The target is a bacterial DUF4258 domain-containing protein.

Target sequence: MGRIDLIKIRQLVQQGRYLIKTHARKRIAERGMRESEVIQAILRGNIIEETPDAQPFPKCLIMHFLRTDEPLYVSCASDGQMVYIITVHWYDPDKWIDPWRRRR

Starting minibinder sequence: MTELTPAEIAAIERAERMSDAELRALGRRAARVRRARGIKHVTDEQAYQFLRSMLGSYRKYRRTTDPEKRRKIAAWLRAAVEFMREVEQ

Modelled complex:
């Protein structure tokens, strides 16, 4: 299966084999985030959503509690060679029931 | 207006009095219930961090007066209370 492998994603990221796409870089800056916090979220977080049929590559959403206040969400895609960090956001109670479940 | 109920406040304050070990145990039990109900990506570590985040957010809630900020914090706290309630005492 072309499913997401978090262990592989973390290995690639630790090896520096990732690209923060332009849109994600803007979101990081707008939200007052550090790039290192996004990397920490991938290394320490857990996949909570998968879109294995996403084009051009399978995508996932990783969630991690960076501080004691709220989780950070990182959207990634991977082709098995690189990790593409697509966007980032913080928890929004208007869009999420709890850290793991979106509102429908 | 969606202020916390007395029952919700009592649940949070009970958690405030727990040791780290007790809070971790509560998180593990709640995570197990969530996974059994099909939310399979809930890890024990995330569950603990959620409860820790709840406690920090409750302290912020008590000192926040802006209605919109209070509303959002209250919604977060309510989500955490519902998480804890899945493990009845």
């Amino acid at each position: 299966m072309g499913r997401i492998d978090l262990i592989k994603i973390r290995q690639l990221v630790q090896q520096g084999r990732y690209l923060i796409k332009t849109h994600a870089r803007k979101r990081i800056a707008e939200r007052g985030m550090r790039e290192s916090e996004v990397i920490q979220a991938i290394l320490r977080g857990n996949i909570i959503e998968e879109t294995p049929d996403a084009q051009p590559f399978p995508k996932c959403l990783i969630m991690h509690f960076l501080r004691t206040d709220e989780p950070l969400y990182v959207s990634c895609a991977s082709d098995g060679q690189m990790v593409y960090i697509i966007t980032v956001h913080w928890y929004d109670p208007d869009k999420w029931i709890d850290p793991w479940r979106r509102r429908r | 207006m969606t202020e916390l109920t007395p029952a919700e406040i009592a649940a949070i304050e009970r958690a405030e009095r727990m040791s780290d070990a007790e809070l971790r145990a509560l998180g593990r039990r709640a995570a197990r219930v969530r996974r059994a109900r099909g939310i399979k990506h809930v890890t024990d570590e995330q569950a603990y961090q959620f409860l820790r985040s709840m406690l920090g957010s409750y302290r912020k809630y008590r000192r926040t007066t802006d209605p919109e900020k209070r509303r959002k914090i209250a919604a977060w706290l309510r989500a955490a209370v519902e998480f804890m309630r899945e493990v009845e005492q």

All structures and outcomes here are computed, and none has been measured experimentally.

The first mutant makes three swaps in the binder: R to H at position 34, V to M at 42 and A to Y at 79. Predicted binding to the target is far lower. Originally, R34 forms a salt bridge with target D98, V42 rests against target W100, and A79 lies against target D98. The mutant cannot be placed reliably, so crowding by the larger side chains is only a guess. The starting design remains the incumbent, the best so far and the basis for the next mutant.

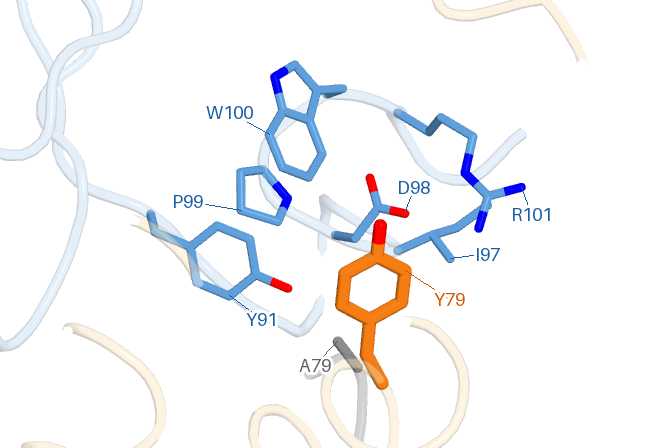
A to Y at 79, overlaid on the starting pose near target D98 and W100, with the old side chain gray, the new one orange and target residues blue. Each close-up shows one of several predicted models, with close polar atoms joined by dashes; some don't hold up in repeat predictions, and the text doesn't count them.

Next come S to M at position 53 and G to D at 56, and the predicted binding outlook is negative. Methionine touches more of the target but gives up serine's hydrogen bonds to the backbone of target T68 and D69. The aspartate settles against target T68, next to the acidic D69 and E70. Either bulk or charge could be responsible.

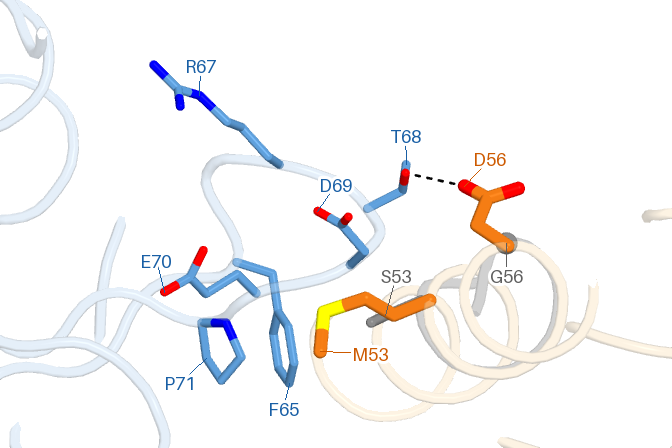
S to M at 53 and G to D at 56, beside target F65, T68, D69 and E70.

With S to A at position 53 and S to D at 57, modelled recognition of the target is poorer. Alanine cannot make serine's side-chain hydrogen bonds, and position 57 loses its faint contact with target D69, plausibly through repulsion. Binder R52 gains a salt bridge to target D69, while binder R34 loses its bridge to target D98.

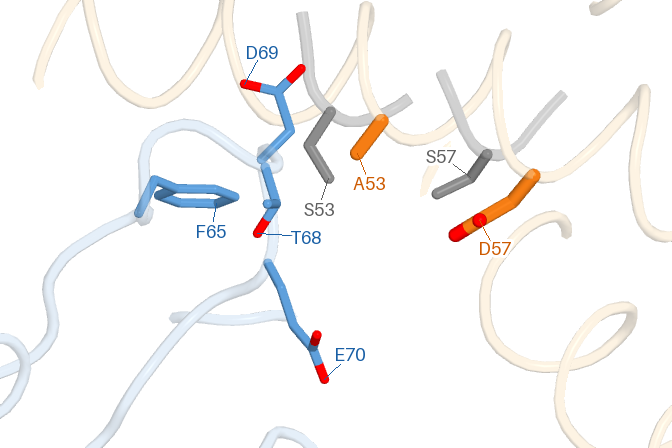
S to A at 53 and S to D at 57, near target F65, T68, D69 and E70.

One would expect the mutant with V to L at position 42 and F to L at 83 to bind much more weakly than the incumbent. Both original residues touch target W100, and neither leucine does. Binder Q46 also loses its hydrogen bonds to target M63 and W100. The swaps preserve hydrophobicity, which suggests that shape matters around this tryptophan.

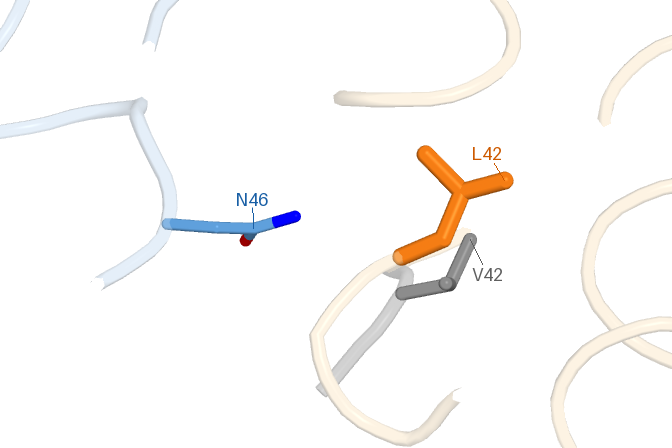
V to L at 42 near target N46, with the old binder overlaid on the new pose.

For Q to S at position 46 with W to F at 76, predicted binding is higher. Serine keeps the hydrogen bond to target W100 while letting go of target M63. Phenylalanine stays against target E70, P71 and Y91, leaving F65 and P99 and picking up D69. Smaller side chains may sit more comfortably here, although neither swap can be credited alone. Both carry forward in the new incumbent.

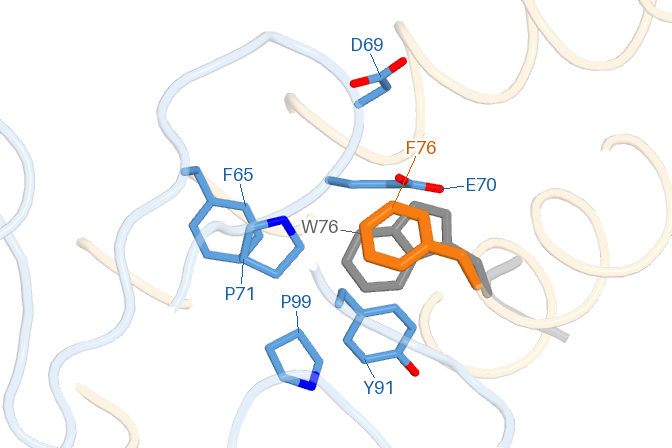
W to F at 76, among target F65, E70, P71 and Y91.

The next mutant has Q to S at position 49 and A to L at 75, and its computed outlook is neutral. Position 49 still meets target F65 and position 75 still meets target P93, so neither contact seems to demand an exact size. A hydrogen bond from binder S57 to the backbone of target D69 disappears. A tie leaves the incumbent in place.

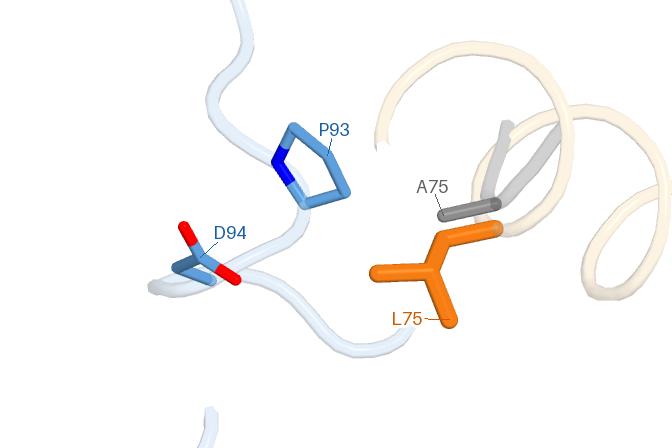
A to L at 75, beside target P93 and D94.

With H to G at position 41, S to A at 53 and E to R at 82, predicted recognition is better. The binder's loop rearranges its contacts: H41 lay against target I47 and I48, whereas G41 hydrogen-bonds through its backbone to target W100, perhaps helped by glycine's flexibility. Binder K40 gains contact with target I48 and a salt bridge to target E50.

At 82, an unengaged glutamate becomes an arginine that bonds to the backbone of target I97. Alanine at 53 stays against target F65 and D69 without serine's hydrogen bonds, and binder S46 leaves target W100, so those interactions appear dispensable here. This mutant becomes the incumbent, with all three swaps sharing the credit.

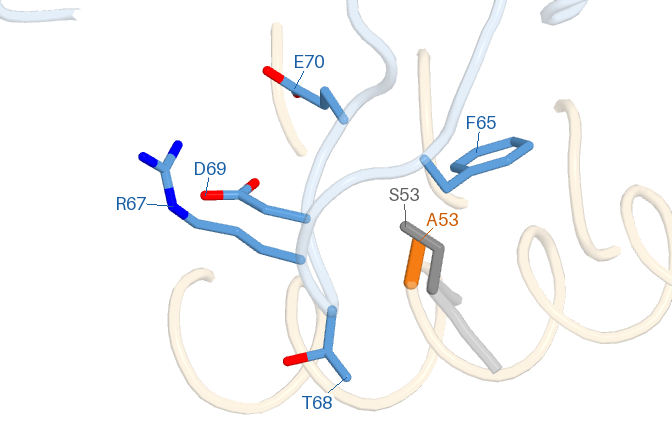
S to A at 53, facing target F65, T68, D69 and E70.

Given Q to E at position 49, G to N at 56 and F to Y at 76, one would expect binding about as tight as the incumbent's. Glutamate keeps the contact with target F65, and tyrosine keeps those with target E70, P71 and Y91. Asparagine adds a hydrogen bond to the backbone of target T68, while binder A53 slips away from target F65.

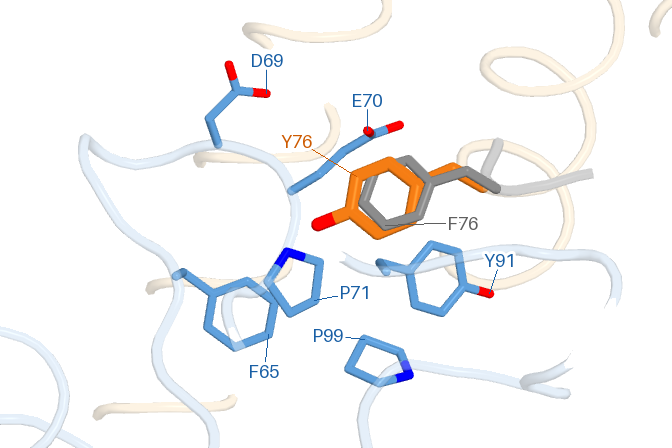
F to Y at 76, against target E70, P71 and Y91.

For F to I at position 50 with K to L at 72, computed binding is lower. The partners are unchanged: target F65, P99 and W100 for position 50, and target P93 for 72. The contacts therefore do not explain the loss, though isoleucine may fit among these rings less well than a flat aromatic does.

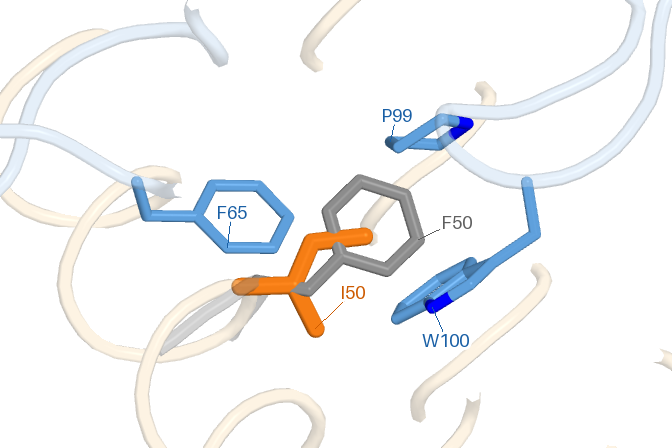
F to I at 50, among target F65, P99 and W100.

Pairing T to H at position 43 with F to I at 50 gives a negative predicted outlook. Histidine touches target N46 but loses threonine's hydrogen bond to it, and isoleucine again keeps phenylalanine's partners. Two weaker predictions now share the swap at 50, which casts suspicion on it without isolating it.

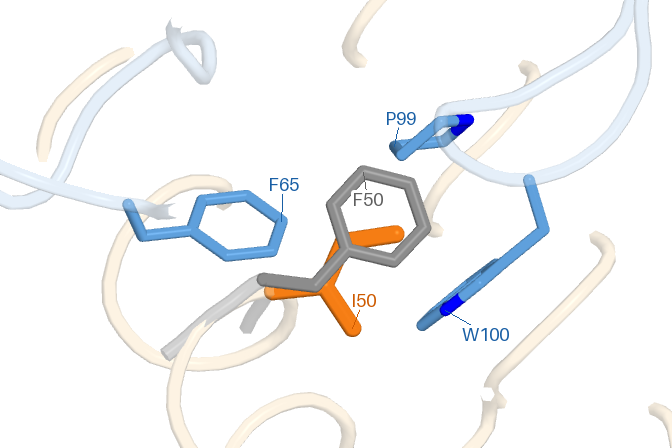
F to I at 50 in this mutant, with target F65, P99 and W100.

With I to W at position 39, F to D at 50 and A to K at 79, modelled recognition is far poorer. No dependable complex emerges, so only the old contacts guide us. I39 lies against target W100 and R101, F50 among target F65, P99 and W100, and A79 against target D98. Burying a charge at 50 is probably costly, and the other swaps may add crowding.

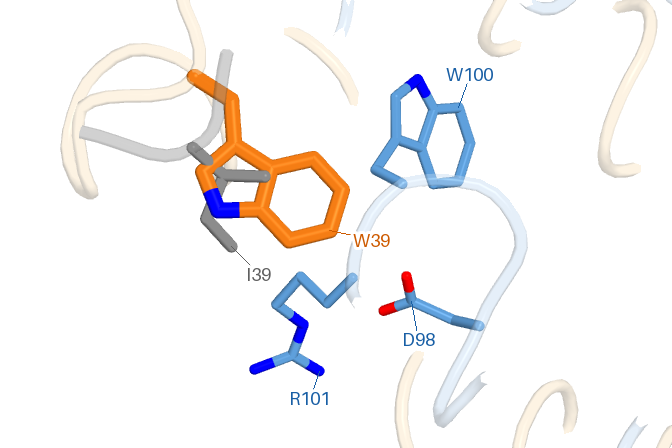
I to W at 39, overlaid on the incumbent's pose near target D98, W100 and R101.

One would expect V to T at position 42 with Q to D at 49 to leave binding about as tight. Threonine, branched like valine, maintains the contact with target W100 that was lost in the leucine mutant, again pointing to shape. Aspartate still meets target F65. Binder R34 regains its bridge to target D98, while binder T43 loses its bond to target N46.

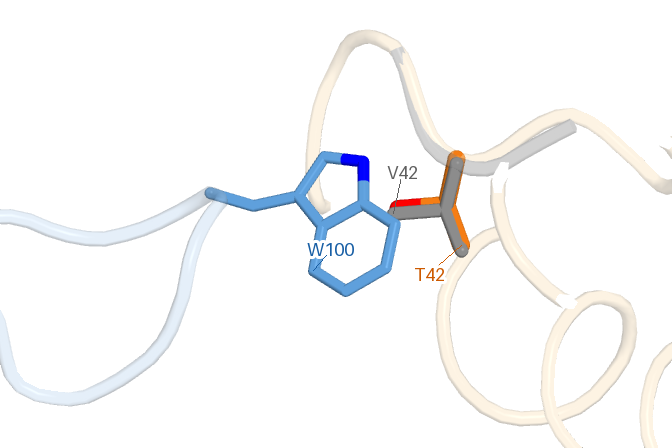
V to T at 42, beside target W100.

For I to L at position 39 and K to R at both 40 and 60, predicted binding is steady. Leucine keeps target R101 but loses W100. R40 preserves the salt bridge to target E50, and R60 bridges to target E70 as well as D69. Either basic side chain seems to suit these acidic partners.

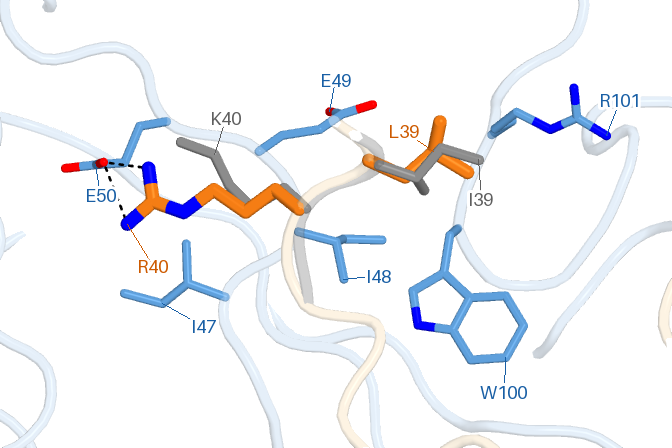
K to R at 40 and I to L at 39, near target I48, E50, W100 and R101.

Now take A to V at position 47, G to L at 56 and I to T at 73, for which the computed outlook is neutral. Valine and leucine turn glancing contacts with target W100 and T68, respectively, into fuller ones, while threonine loses a marginal contact with target E70. Added contact need not improve a design.

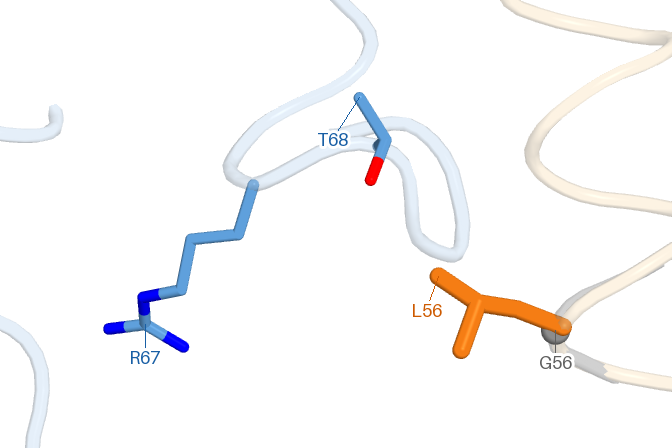
G to L at 56, beside target R67 and T68.

With F to Y at position 50, S to N at 57 and F to M at 83, predicted recognition is intact. Tyrosine stays among target F65, P99 and W100, consistent with an aromatic preference at 50. Asparagine bonds to the backbone of target D69. Methionine still reaches target W100, so position 83 apparently can do without a ring.

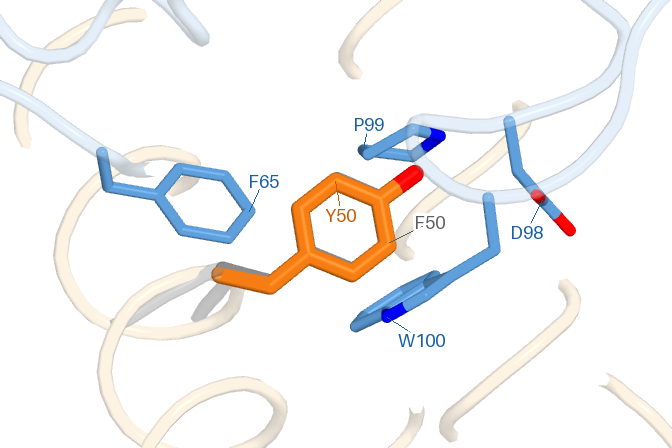
F to Y at 50, among target F65, P99 and W100.

The mutant with I to L at position 39 and R to Q at 59 would be expected to bind about as tightly as the incumbent. Leucine again holds target R101 and releases W100. R59 only grazes target T68, so there is presumably little to lose when glutamine makes no lasting contact.

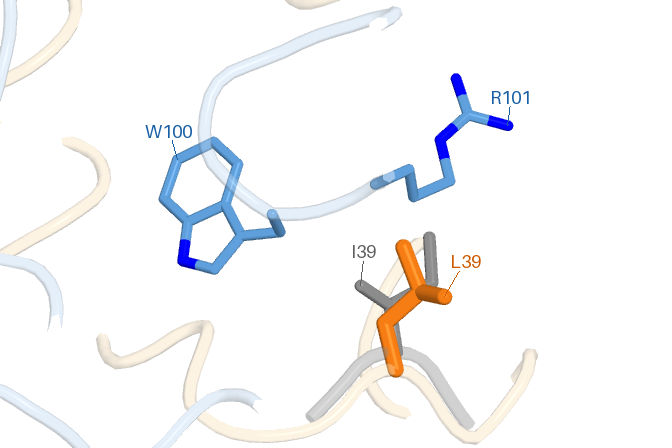
I to L at 39, near target W100 and R101.

For I to M at position 39, K to N at 40 and A to V at 47, modelled binding holds steady. Methionine retains target W100 and R101, and valine presses against that tryptophan too. Asparagine keeps target I48 but loses I47 and the bridge to E50. That bridge is either a modest contributor or offset by the other swaps.

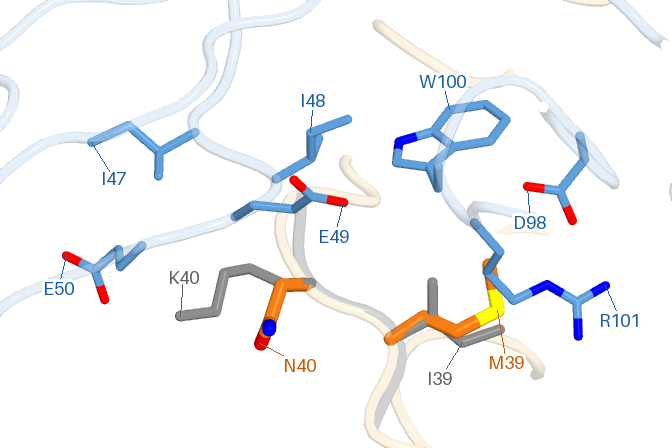
K to N at 40 and I to M at 39, near target I48, E50, W100 and R101.

With S to M at position 57 and F to W at 83, the predicted outlook is neutral. Methionine finds no stable partner where serine brushed the target's loop. Tryptophan keeps the contact with target W100 and adds a hydrogen bond to target D98. Any gain may be cancelled as binder T43 loses its bond to target N46 and binder F76 leaves target E70.

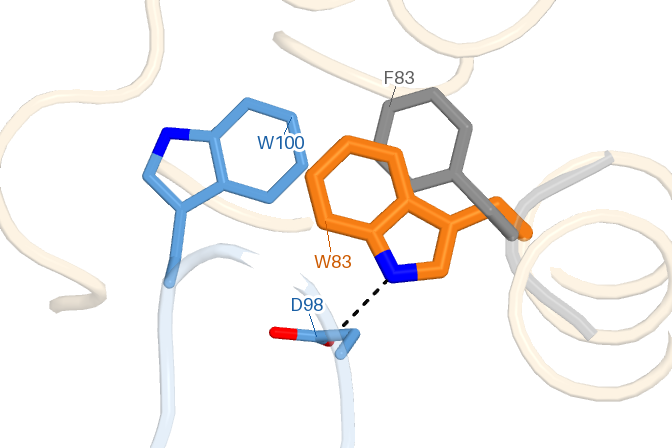
F to W at 83, beside target D98 and W100.

In the mutant with A to I at position 47, A to R at 53 and A to W at 75, computed recognition is far poorer. Isoleucine leans more fully on target W100, arginine trades target F65 for a bond to the backbone of target T68, and tryptophan extends from target P93 to D94. These contacts hardly explain so large a drop, but enlarging three alanines together may keep the helices from seating closely.

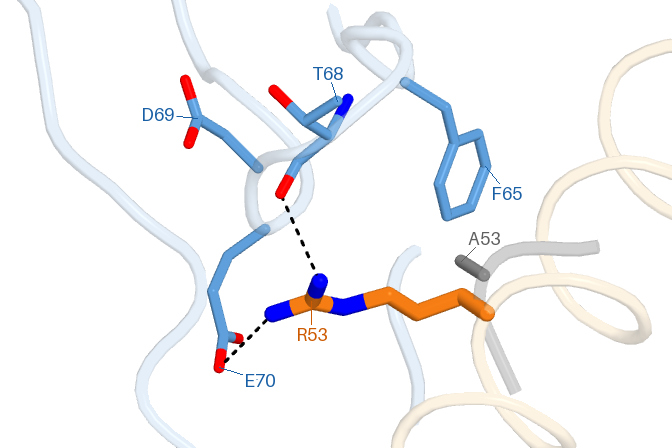
A to R at 53, near target F65, T68, D69 and E70.

The best design overall is the seventh mutant, predicted to bind far better than the start. It carries H to G at 41, Q to S at 46, S to A at 53, W to F at 76 and E to R at 82.

Final sequence: MTELTPAEIAAIERAERMSDAELRALGRRAARVRRARGIKGVTDESAYQFLRAMLGSYRKYRRTTDPEKRRKIAAFLRAAVRFMREVEQ

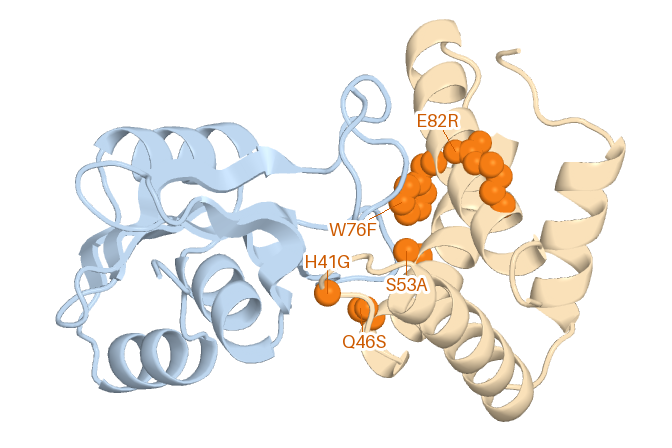
The final complex, with the target pale blue, the binder pale orange and side chains that differ from the start as orange spheres.

The predictions favor a binder that fits closely around target W100 and the neighboring F65 and P99. That means an aromatic F or Y at binder position 50, a compact branched V or T at 42, and F, M or W at 83. Position 39 accepts I, L or M, while 76 takes F or Y against target P71 and Y91. Serine at 46 is favored together with F76, as are G41, A53 and R82 as a group.

Around this core the target is largely acidic, and the favored design meets target E50, D69 and D94 with basic residues at binder positions 40, 60 and 71. Position 49 is permissive, even toward acids.

The predictions argue against losing the ring at 50, placing aspartate at 56 or 57 near the target's acidic loop, lengthening 42, and putting long or bulky side chains at 53 or 79. Each warning is an inference from combined swaps, but together they suggest that fit matters more to this surface than added contact.